The surface this nanobody covers is mainly a face of β-strands on bS6, a protein of the bacterial small ribosomal subunit. Hydrophobic and aromatic side chains lie there among charged ones, with a loop nearby. All structures and effects on binding described here are predicted by computer, not measured.

Target: MRRYETIFIVRPNIAEDEIEAITGKATATIEGDGGIIFRINNWGLKKLAYLIKKESQGYYVYVDYAGVPASVAEIERIFRIDDRVLKYLTVKLSDSCDPEKVKEQLANAEPEAVPDDENIEDEESETANEE

Starting nanobody: DVQLVESGGGLVQPGGSLRLSCAYSGSDARFFAMDWYRQAPGKERELVAGIAIGFGDDADSTNYADSVKGRFTISRDSAKNTVYLQMNSLKPEDTAVYYCNAELIVRGTLYDYWGQGTQVTVSS

Predicted structure:
């Protein structure tokens, strides 16, 4: 299997359970083809660099997985036809992936600061987004 | 761990050119987006230009404030982990501190980083 990351952007006013349903279709497709989901990170609501479908913001979801090219093609097809999905990007991180080694690497990783939303930052506004 | 280094500011006559650079480094940091902002004394910080990684079949996307369109060009050199702002036909109203804001993917998380700013002064 290959190592991928897929980022997709959802319209800003979509409820959390709908976002989870969109994500679930993608992960079910990946797992249905024998793939493995390593991480799903909701990066949250962010400003877009330009308007997409008349939206100036979008909700970003990051998925890190092992999978096959056919799974990538299918999840991108699903995103392309879903009006709630503004844009998506898949990057191949490697041509071969040992899922157990990746799970070990992730289990041993030092915790990172959570991305701030944006705002609670009164004590950290003066520094990097840490966290 | 992640470092963001700006350079290229200075003093220049009207009609002149400068090239600003914003370089990032750090293990596992990968480009997502980078914007140049500027702030003149007594004014609010404003977006000047941005570049973001292309989604779908798109090339990297760029955008510009109307006040700089046609004069400034943002570009990226992925081999050097650097984003450039080429500023041509500079005018006194371009005088400001210019800041880069980088959004980088670090271990599956998107983080914002700000530079310390670099002064650009356009004066005859």
């Amino acid at each position: 299997m290959r190592r991928y990351e897929t980022i997709f952007i959802v319209r800003p006013n979509i409820a959390e359970d709908e976002i989870e349903a969109i994500t679930g279709k993608a992960t079910a497709t990946i797992e249905g083809d024998g793939g493995i989901i390593f991480r799903i990170n909701n990066w949250g609501l962010k400003k877009l660099a330009y308007l997409i479908k008349k939206e100036s913001q979008g909700y970003y979801v990051y998925v890190d997985y092992a999978g096959v090219p056919a799974s990538v093609a299918e999840i991108e097809r699903i995103f392309r036809i879903d009006d709630r999905v503004l844009k998506y990007l898949t990057v191949k991180l490697s041509d071969s992936c040992d899922p157990e080694k990746v799970k070990e690497q992730l289990a041993n990783a030092e915790p990172e600061a959570v991305p701030d939303d944006e705002n609670i930052e009164d004590e950290e506004s003066e520094t990097a987004n840490e966290e | 761990d992640v470092q963001l280094v700006e350079s290229g500011g200075g003093l220049v006559q009207p009609g002149g050119s400068l090239r600003l650079s914003c370089a990032y480094s750090g293990s596992d940091a990968r480009f997502f987006a980078m914007d140049w902002y500027r702030q003149a004394p007594g004014k609010e910080r404003e977006l000047v230009a941005g570049i973001a990684i292309g989604f779908g079949d798109d090339a990297d996307s760029t955008n510009y404030a109307d006040s700089v369109k046609g004069r400034f060009t943002i570009s990226r050199d992925s081999a050097k982990n650097t984003v450039y702002l080429q500023m041509n036909s500079l005018k006194p109203e371009d005088t400001a501190v210019y800041y880069c804001n980088a959004e980088l993917i670090v271990r599956g998380t998107l983080y914002d980083y700000w530079g310390q700013g670099t002064q650009v002064t356009v004066s005859s």

Numbering runs sequentially along each chain rather than following an antibody scheme. The nanobody's CDR1 meets the target near E5, I7 and Y60, its CDR2 near I9 and K87 to L89, and its CDR3 near R39 to K46. Each trial mutates the current lead, the best design so far, and is compared with it.

## Trial 1: L110K

With L110K in CDR3, the nanobody underperforms in silico. The leucine rests against the target's W43 and K46, whereas the lysine variant has no reliable binding orientation. A positive charge beside K46 is probably a poor substitute for a nonpolar contact.

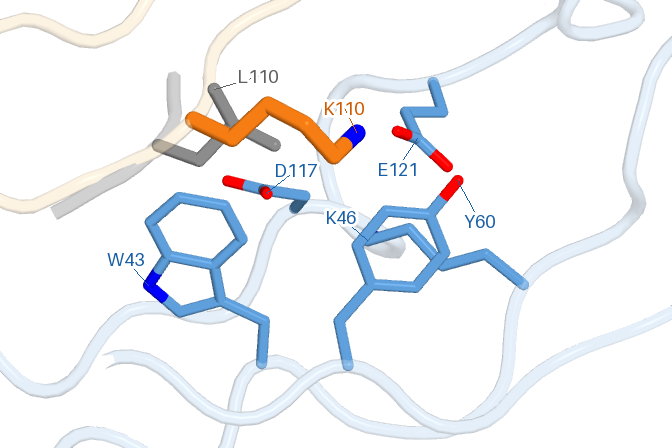
L110K near target W43 and K46, with the old side chain gray, the new one orange and target residues blue. The close-ups each come from a single predicted structure, whose polar contacts are dashed; the description keeps to bonds found in a majority of the models.

## Trial 2: G108L

G108L, also in CDR3, is expected to give a much weaker binder. The glycine backbone hydrogen-bonds to the target's N41 and W43, and with leucine the complex becomes uncertain. Such a close approach may leave no room for a side chain.

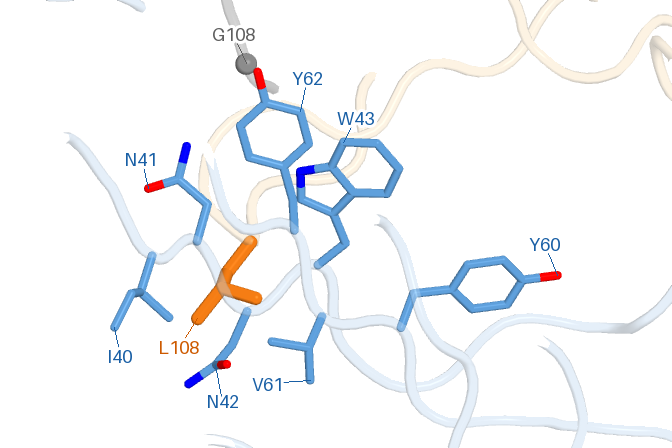
G108L laid onto the earlier design's pose, near target N41, W43 and Y62.

## Trial 3: Y111L

The CDR3 mutation Y111L performs about the same in silico, so the starting design remains the current lead. Tyrosine hydrogen-bonds to the backbone of target A113, while leucine makes no lasting contact. That bond appears dispensable.

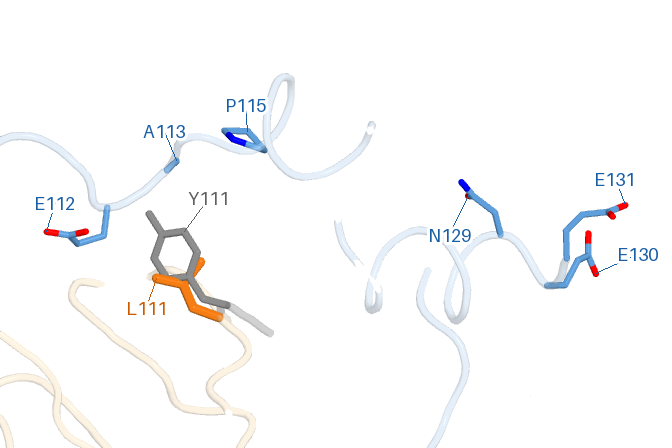
Y111L near target E112, A113 and P115.

## Trial 4: F55Y and G108T

Together, F55Y in CDR2 and G108T in CDR3 underperform badly in silico. F55 normally lies against the target's I7, I9, K87, Y88 and L89, but this variant cannot be placed with confidence. Tyrosine brings a hydroxyl to a largely nonpolar patch, and threonine could crowd the backbone bonds at 108. Either may be responsible.

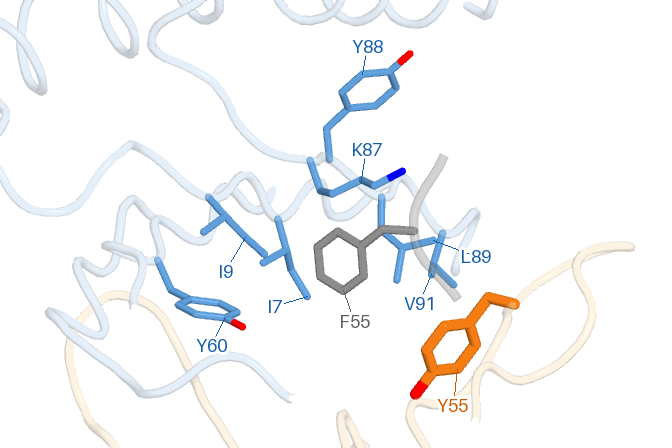
F55Y laid onto the earlier design's pose, among target I7, I9, Y88 and L89.

## Trial 5: F32Y and G54R

Combining F32Y in CDR1 with G54R in CDR2 is expected to make a far weaker binder. F32 contacts the target's I7, W43 and Y60, and G54 just grazes L89. No dependable arrangement emerges after the mutations, perhaps because the added hydroxyl or the bulky, charged arginine fits poorly among hydrophobic neighbours.

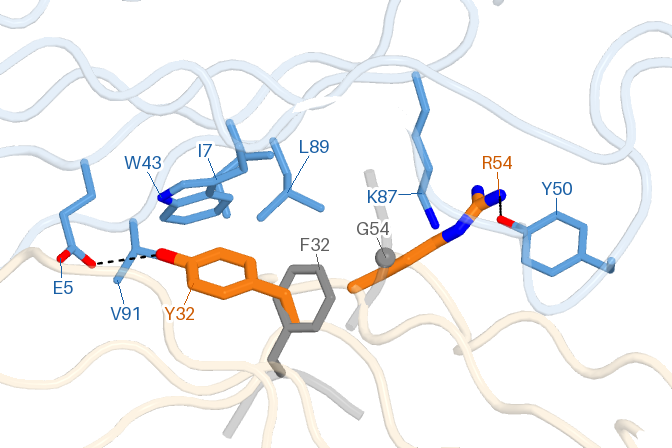
F32Y and G54R, with target I7, W43, K87 and L89.

## Trial 6: R107E and Y111L

The CDR3 pair R107E and Y111L outperforms the current lead in silico and replaces it. Position 107 loses its packing and salt bridge with target E112 but keeps its backbone hydrogen bond to R39, and L111 again has no stable contact. Since Y111L alone changes little, R107E probably supplies the gain. A negative charge may suit the neighbourhood of R39, although no new salt bridge appears.

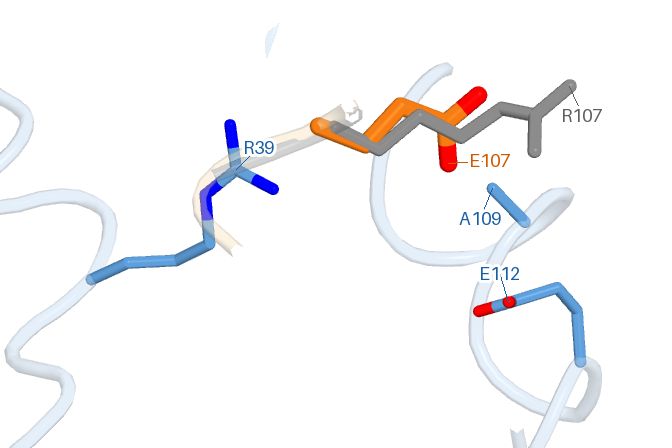
R107E near target R39, A109 and E112.

## Trial 7: R30T

R30T in CDR1 is expected to yield a weaker binder. The arginine forms a salt bridge with the target's E5 and leans on L93; without it, the nanobody's placement is unclear. Threonine, short and uncharged, presumably can do neither job.

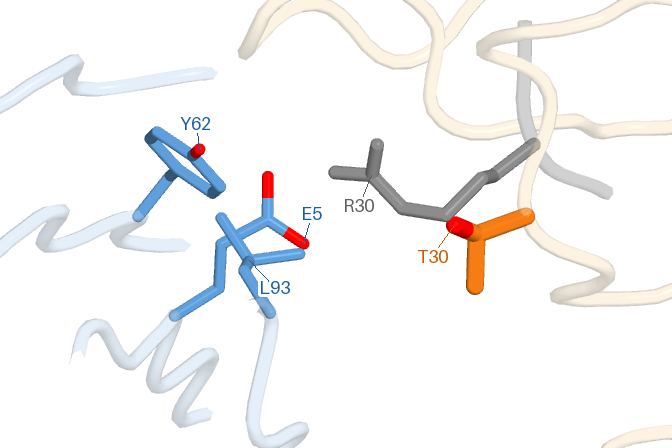
R30T near target E5, Y62 and L93.

## Trial 8: G56S

The G56S variant, altered in CDR2, is expected to be a stronger binder and becomes the current lead. Serine preserves glycine's backbone-to-backbone hydrogen bond with target Y88, adds a bond to that residue's backbone and nestles against it. A small hydroxyl side chain seems well suited to securing this strand.

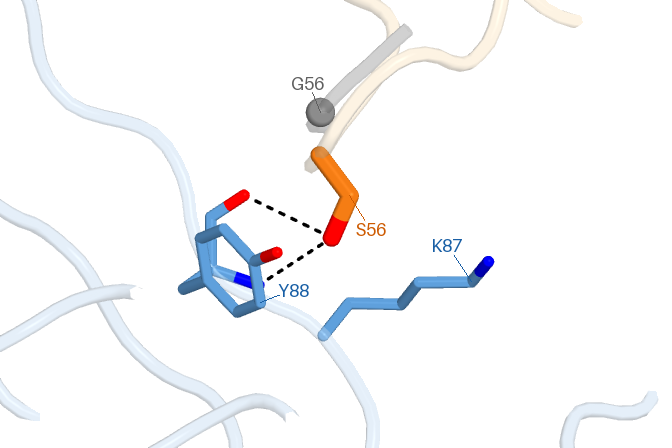
G56S beside target K87 and Y88.

## Trial 9: G54N and G108A

G54N in CDR2 with G108A in CDR3 underperforms by a wide margin in silico. The light touch of G54 on target L89 and the bonds from G108 to N41 and W43 give way to an ill-defined complex. Even a methyl group may be too much at 108, though the asparagine could also be at fault.

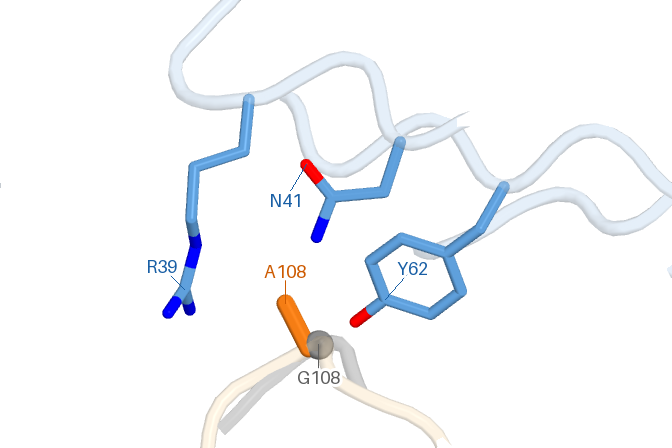
G108A near target R39, N41 and Y62.

## Trial 10: I53F and F55I

Swapping two CDR2 residues through I53F and F55I is expected to produce a much weaker binder. In the current lead both contact target L89, and F55 covers its patch around I7 and I9, now including Y60. The variant finds no convincing fit. Its composition is unchanged, which suggests that shape and placement matter beyond hydrophobicity.

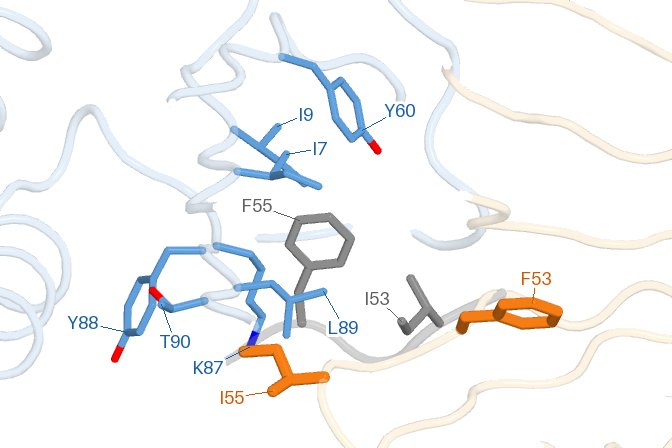
F55I and I53F laid onto the earlier design's pose, near target I7, I9 and L89.

## Trial 11: F55L and L110F

A design carrying F55L in CDR2 and L110F in CDR3 underperforms severely in silico. Neither the packing of 55 around target I7 and L89 nor that of 110 on W43 and K46 can be established. Leucine may underfill the first site, or phenylalanine may crowd the second.

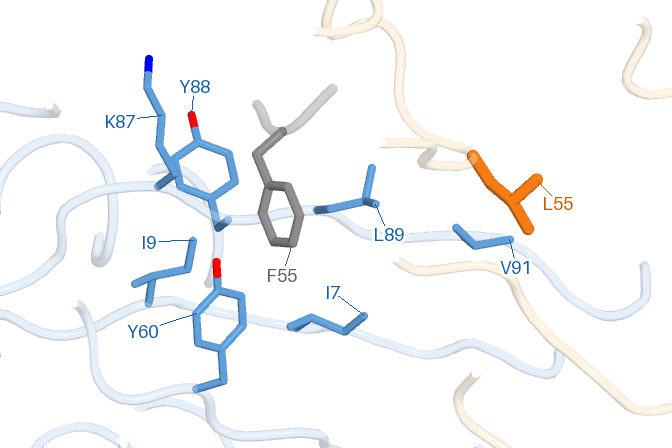
F55L laid onto the earlier design's pose, among target I7, I9, Y60 and L89.

## Trial 12: A33S and T109N

With A33S in CDR1 and T109N in CDR3, the nanobody outperforms the current lead in silico, and both mutations carry forward. Position 33 has no persistent target contact before or after, and 109 only brushes N41 and W43 in either form. The contacts do not explain the gain, and neither mutation can be credited alone.

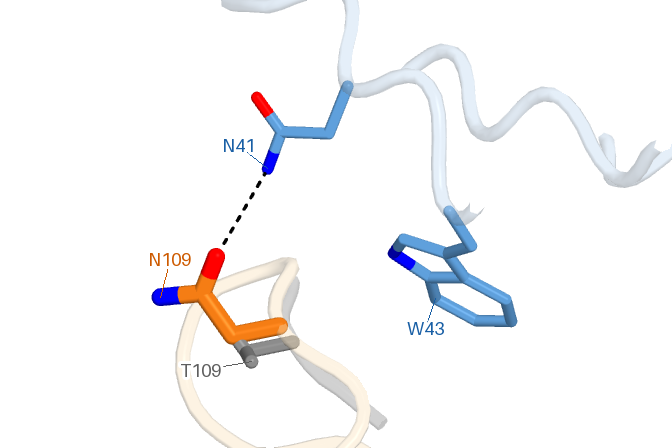
T109N near target N41 and W43.

## Trial 13: F55H and G108I

F55H in CDR2 plus G108I in CDR3 is expected to be a far weaker binder. Histidine puts a more polar ring where phenylalanine meets target I7, I9 and L89, and isoleucine adds bulk where glycine bonds to N41 and W43. Either could explain why the variant's orientation is unresolved.

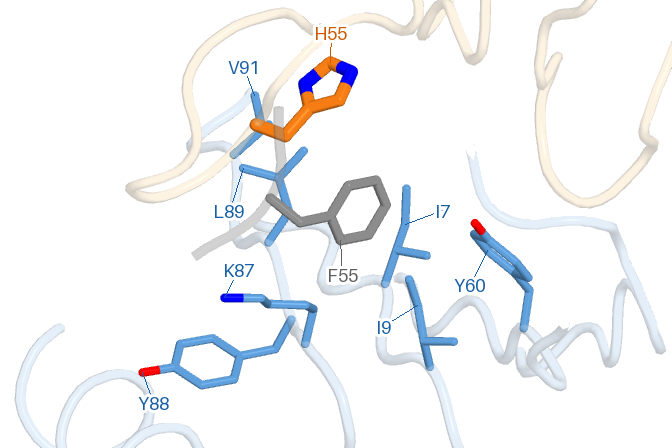
F55H laid onto the earlier design's pose, among target I7, I9, Y60 and L89.

## Trial 14: D58Y and E103D

Pairing D58Y in CDR2 with E103D in CDR3 gives a design that greatly underperforms in silico. Position 58 loses a hydrogen bond to target Y50 and a salt bridge to K87. Position 103 loses its salt bridge to K46, perhaps because aspartate is too short. Elsewhere, the nanobody's F32 gains contact with target I7, while F55 loses Y60.

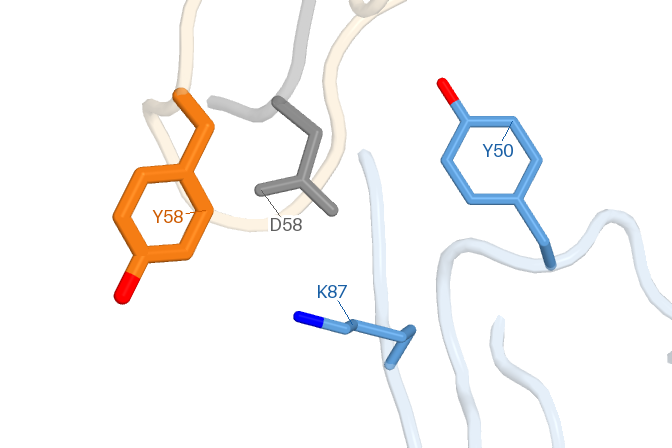
D58Y near target Y50 and K87.

## Trial 15: D58G

On its own, D58G in CDR2 is expected to make a weaker binder. The links to target Y50 and K87 vanish, and the nanobody's F55 again loses Y60. Both replacements at 58 remove the carboxylate, which plausibly anchors the loop and helps seat F55.

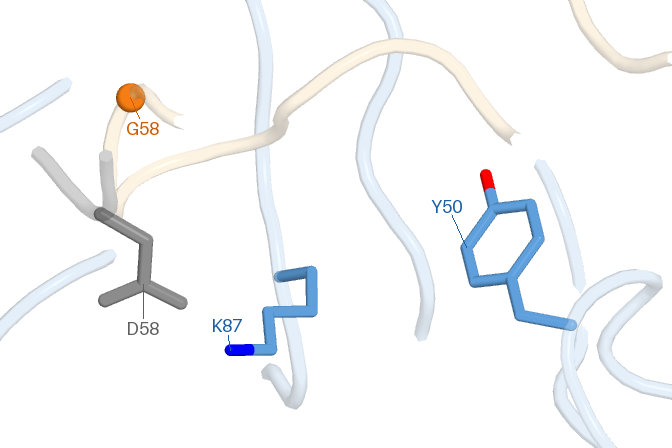
D58G near target Y50 and K87.

## Trial 16: F55W

The CDR2 mutation F55W underperforms in silico. Tryptophan touches the same target residues as phenylalanine: I7, I9, Y60, K87, Y88 and L89. The contacts therefore offer no explanation, though the larger ring may fit less comfortably.

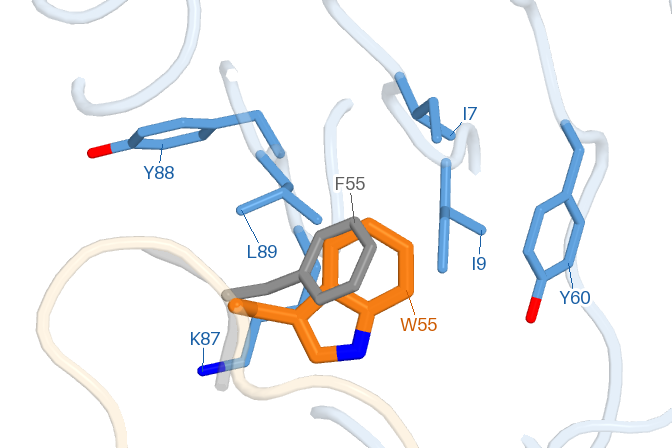
F55W among target I7, I9, Y60, K87, Y88 and L89.

## Trial 17: S56T

S56T in CDR2 is expected to be a comparable binder, and the current lead keeps its serine. Threonine retains the hydrogen bonds to the backbone of target Y88 and adds some packing against that residue. The shared hydroxyl appears to matter more than the extra methyl group.

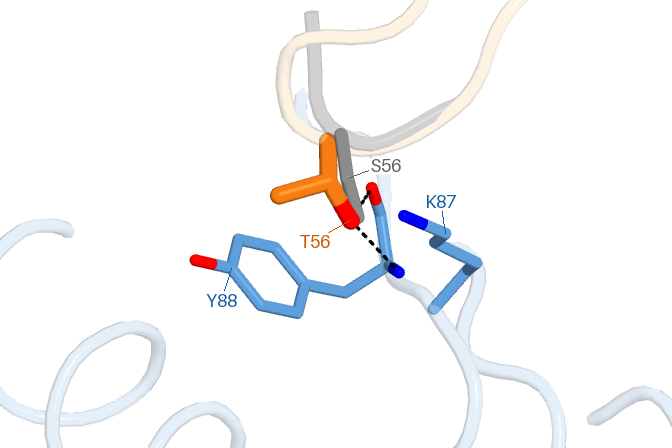
S56T beside target K87 and Y88.

## Trial 18: F55Y and N109I

F55Y in CDR2 combined with N109I in CDR3 underperforms heavily in silico, with no trustworthy placement on the target. F55 has broad contacts around target I7 and L89, whereas N109 merely skims N41 and W43. This and trial 4 cast suspicion on the tyrosine, but it is never tested alone.

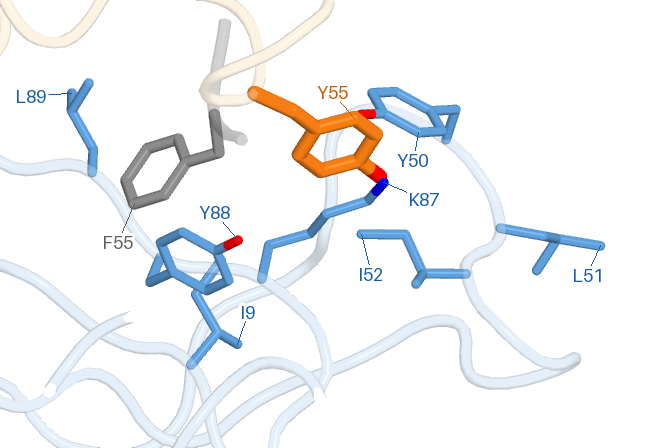
F55Y laid onto the earlier design's pose, near target I9, K87, Y88 and L89.

## The resulting design

The best design overall comes from trial 12 and carries A33S, G56S, R107E, T109N and Y111L. It is expected to be a far stronger binder than the starting nanobody, although its modelled interface is only moderately confident.

Final nanobody: DVQLVESGGGLVQPGGSLRLSCAYSGSDARFFSMDWYRQAPGKERELVAGIAIGFSDDADSTNYADSVKGRFTISRDSAKNTVYLQMNSLKPEDTAVYYCNAELIVEGNLLDYWGQGTQVTVSS

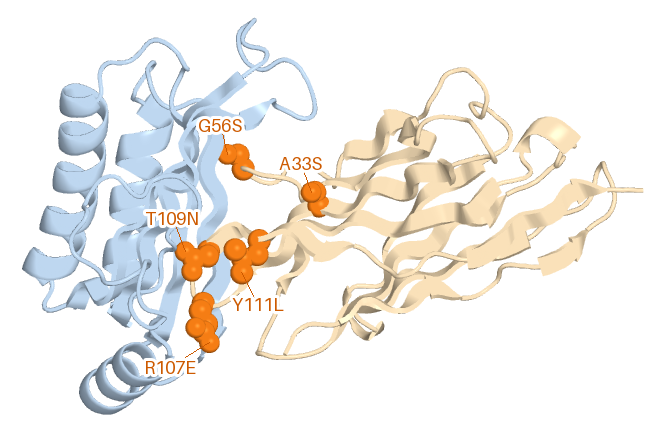
The final complex, with the target pale blue, the nanobody pale orange and side chains that differ from the start as orange spheres.

## What this target wants from a binder

The predictions favor hydrophobic packing on the strands. Phenylalanine at nanobody position 55 covers the patch around target I7, I9 and L89, with I53 alongside, while the nanobody's F32, I105 and L110 gather on target W43. Backbone bonds hold both sides of this surface, favoring serine or threonine at nanobody position 56 against target Y88, and glycine at 108 against N41 and W43.

They also favor complementary charges: nanobody R30 with target E5, D58 with K87, and E103 with K46, though that last pair is never tested alone. Glutamate appears preferable to arginine at nanobody position 107, near target R39, and 111 accepts tyrosine or leucine.

The changes to avoid, on these predictions, are adding a side chain at 108, placing lysine at 110, removing the charge at 30 or 58, and replacing F55. At that last position only tryptophan is tested alone, but every variant lacking the phenylalanine underperforms in silico.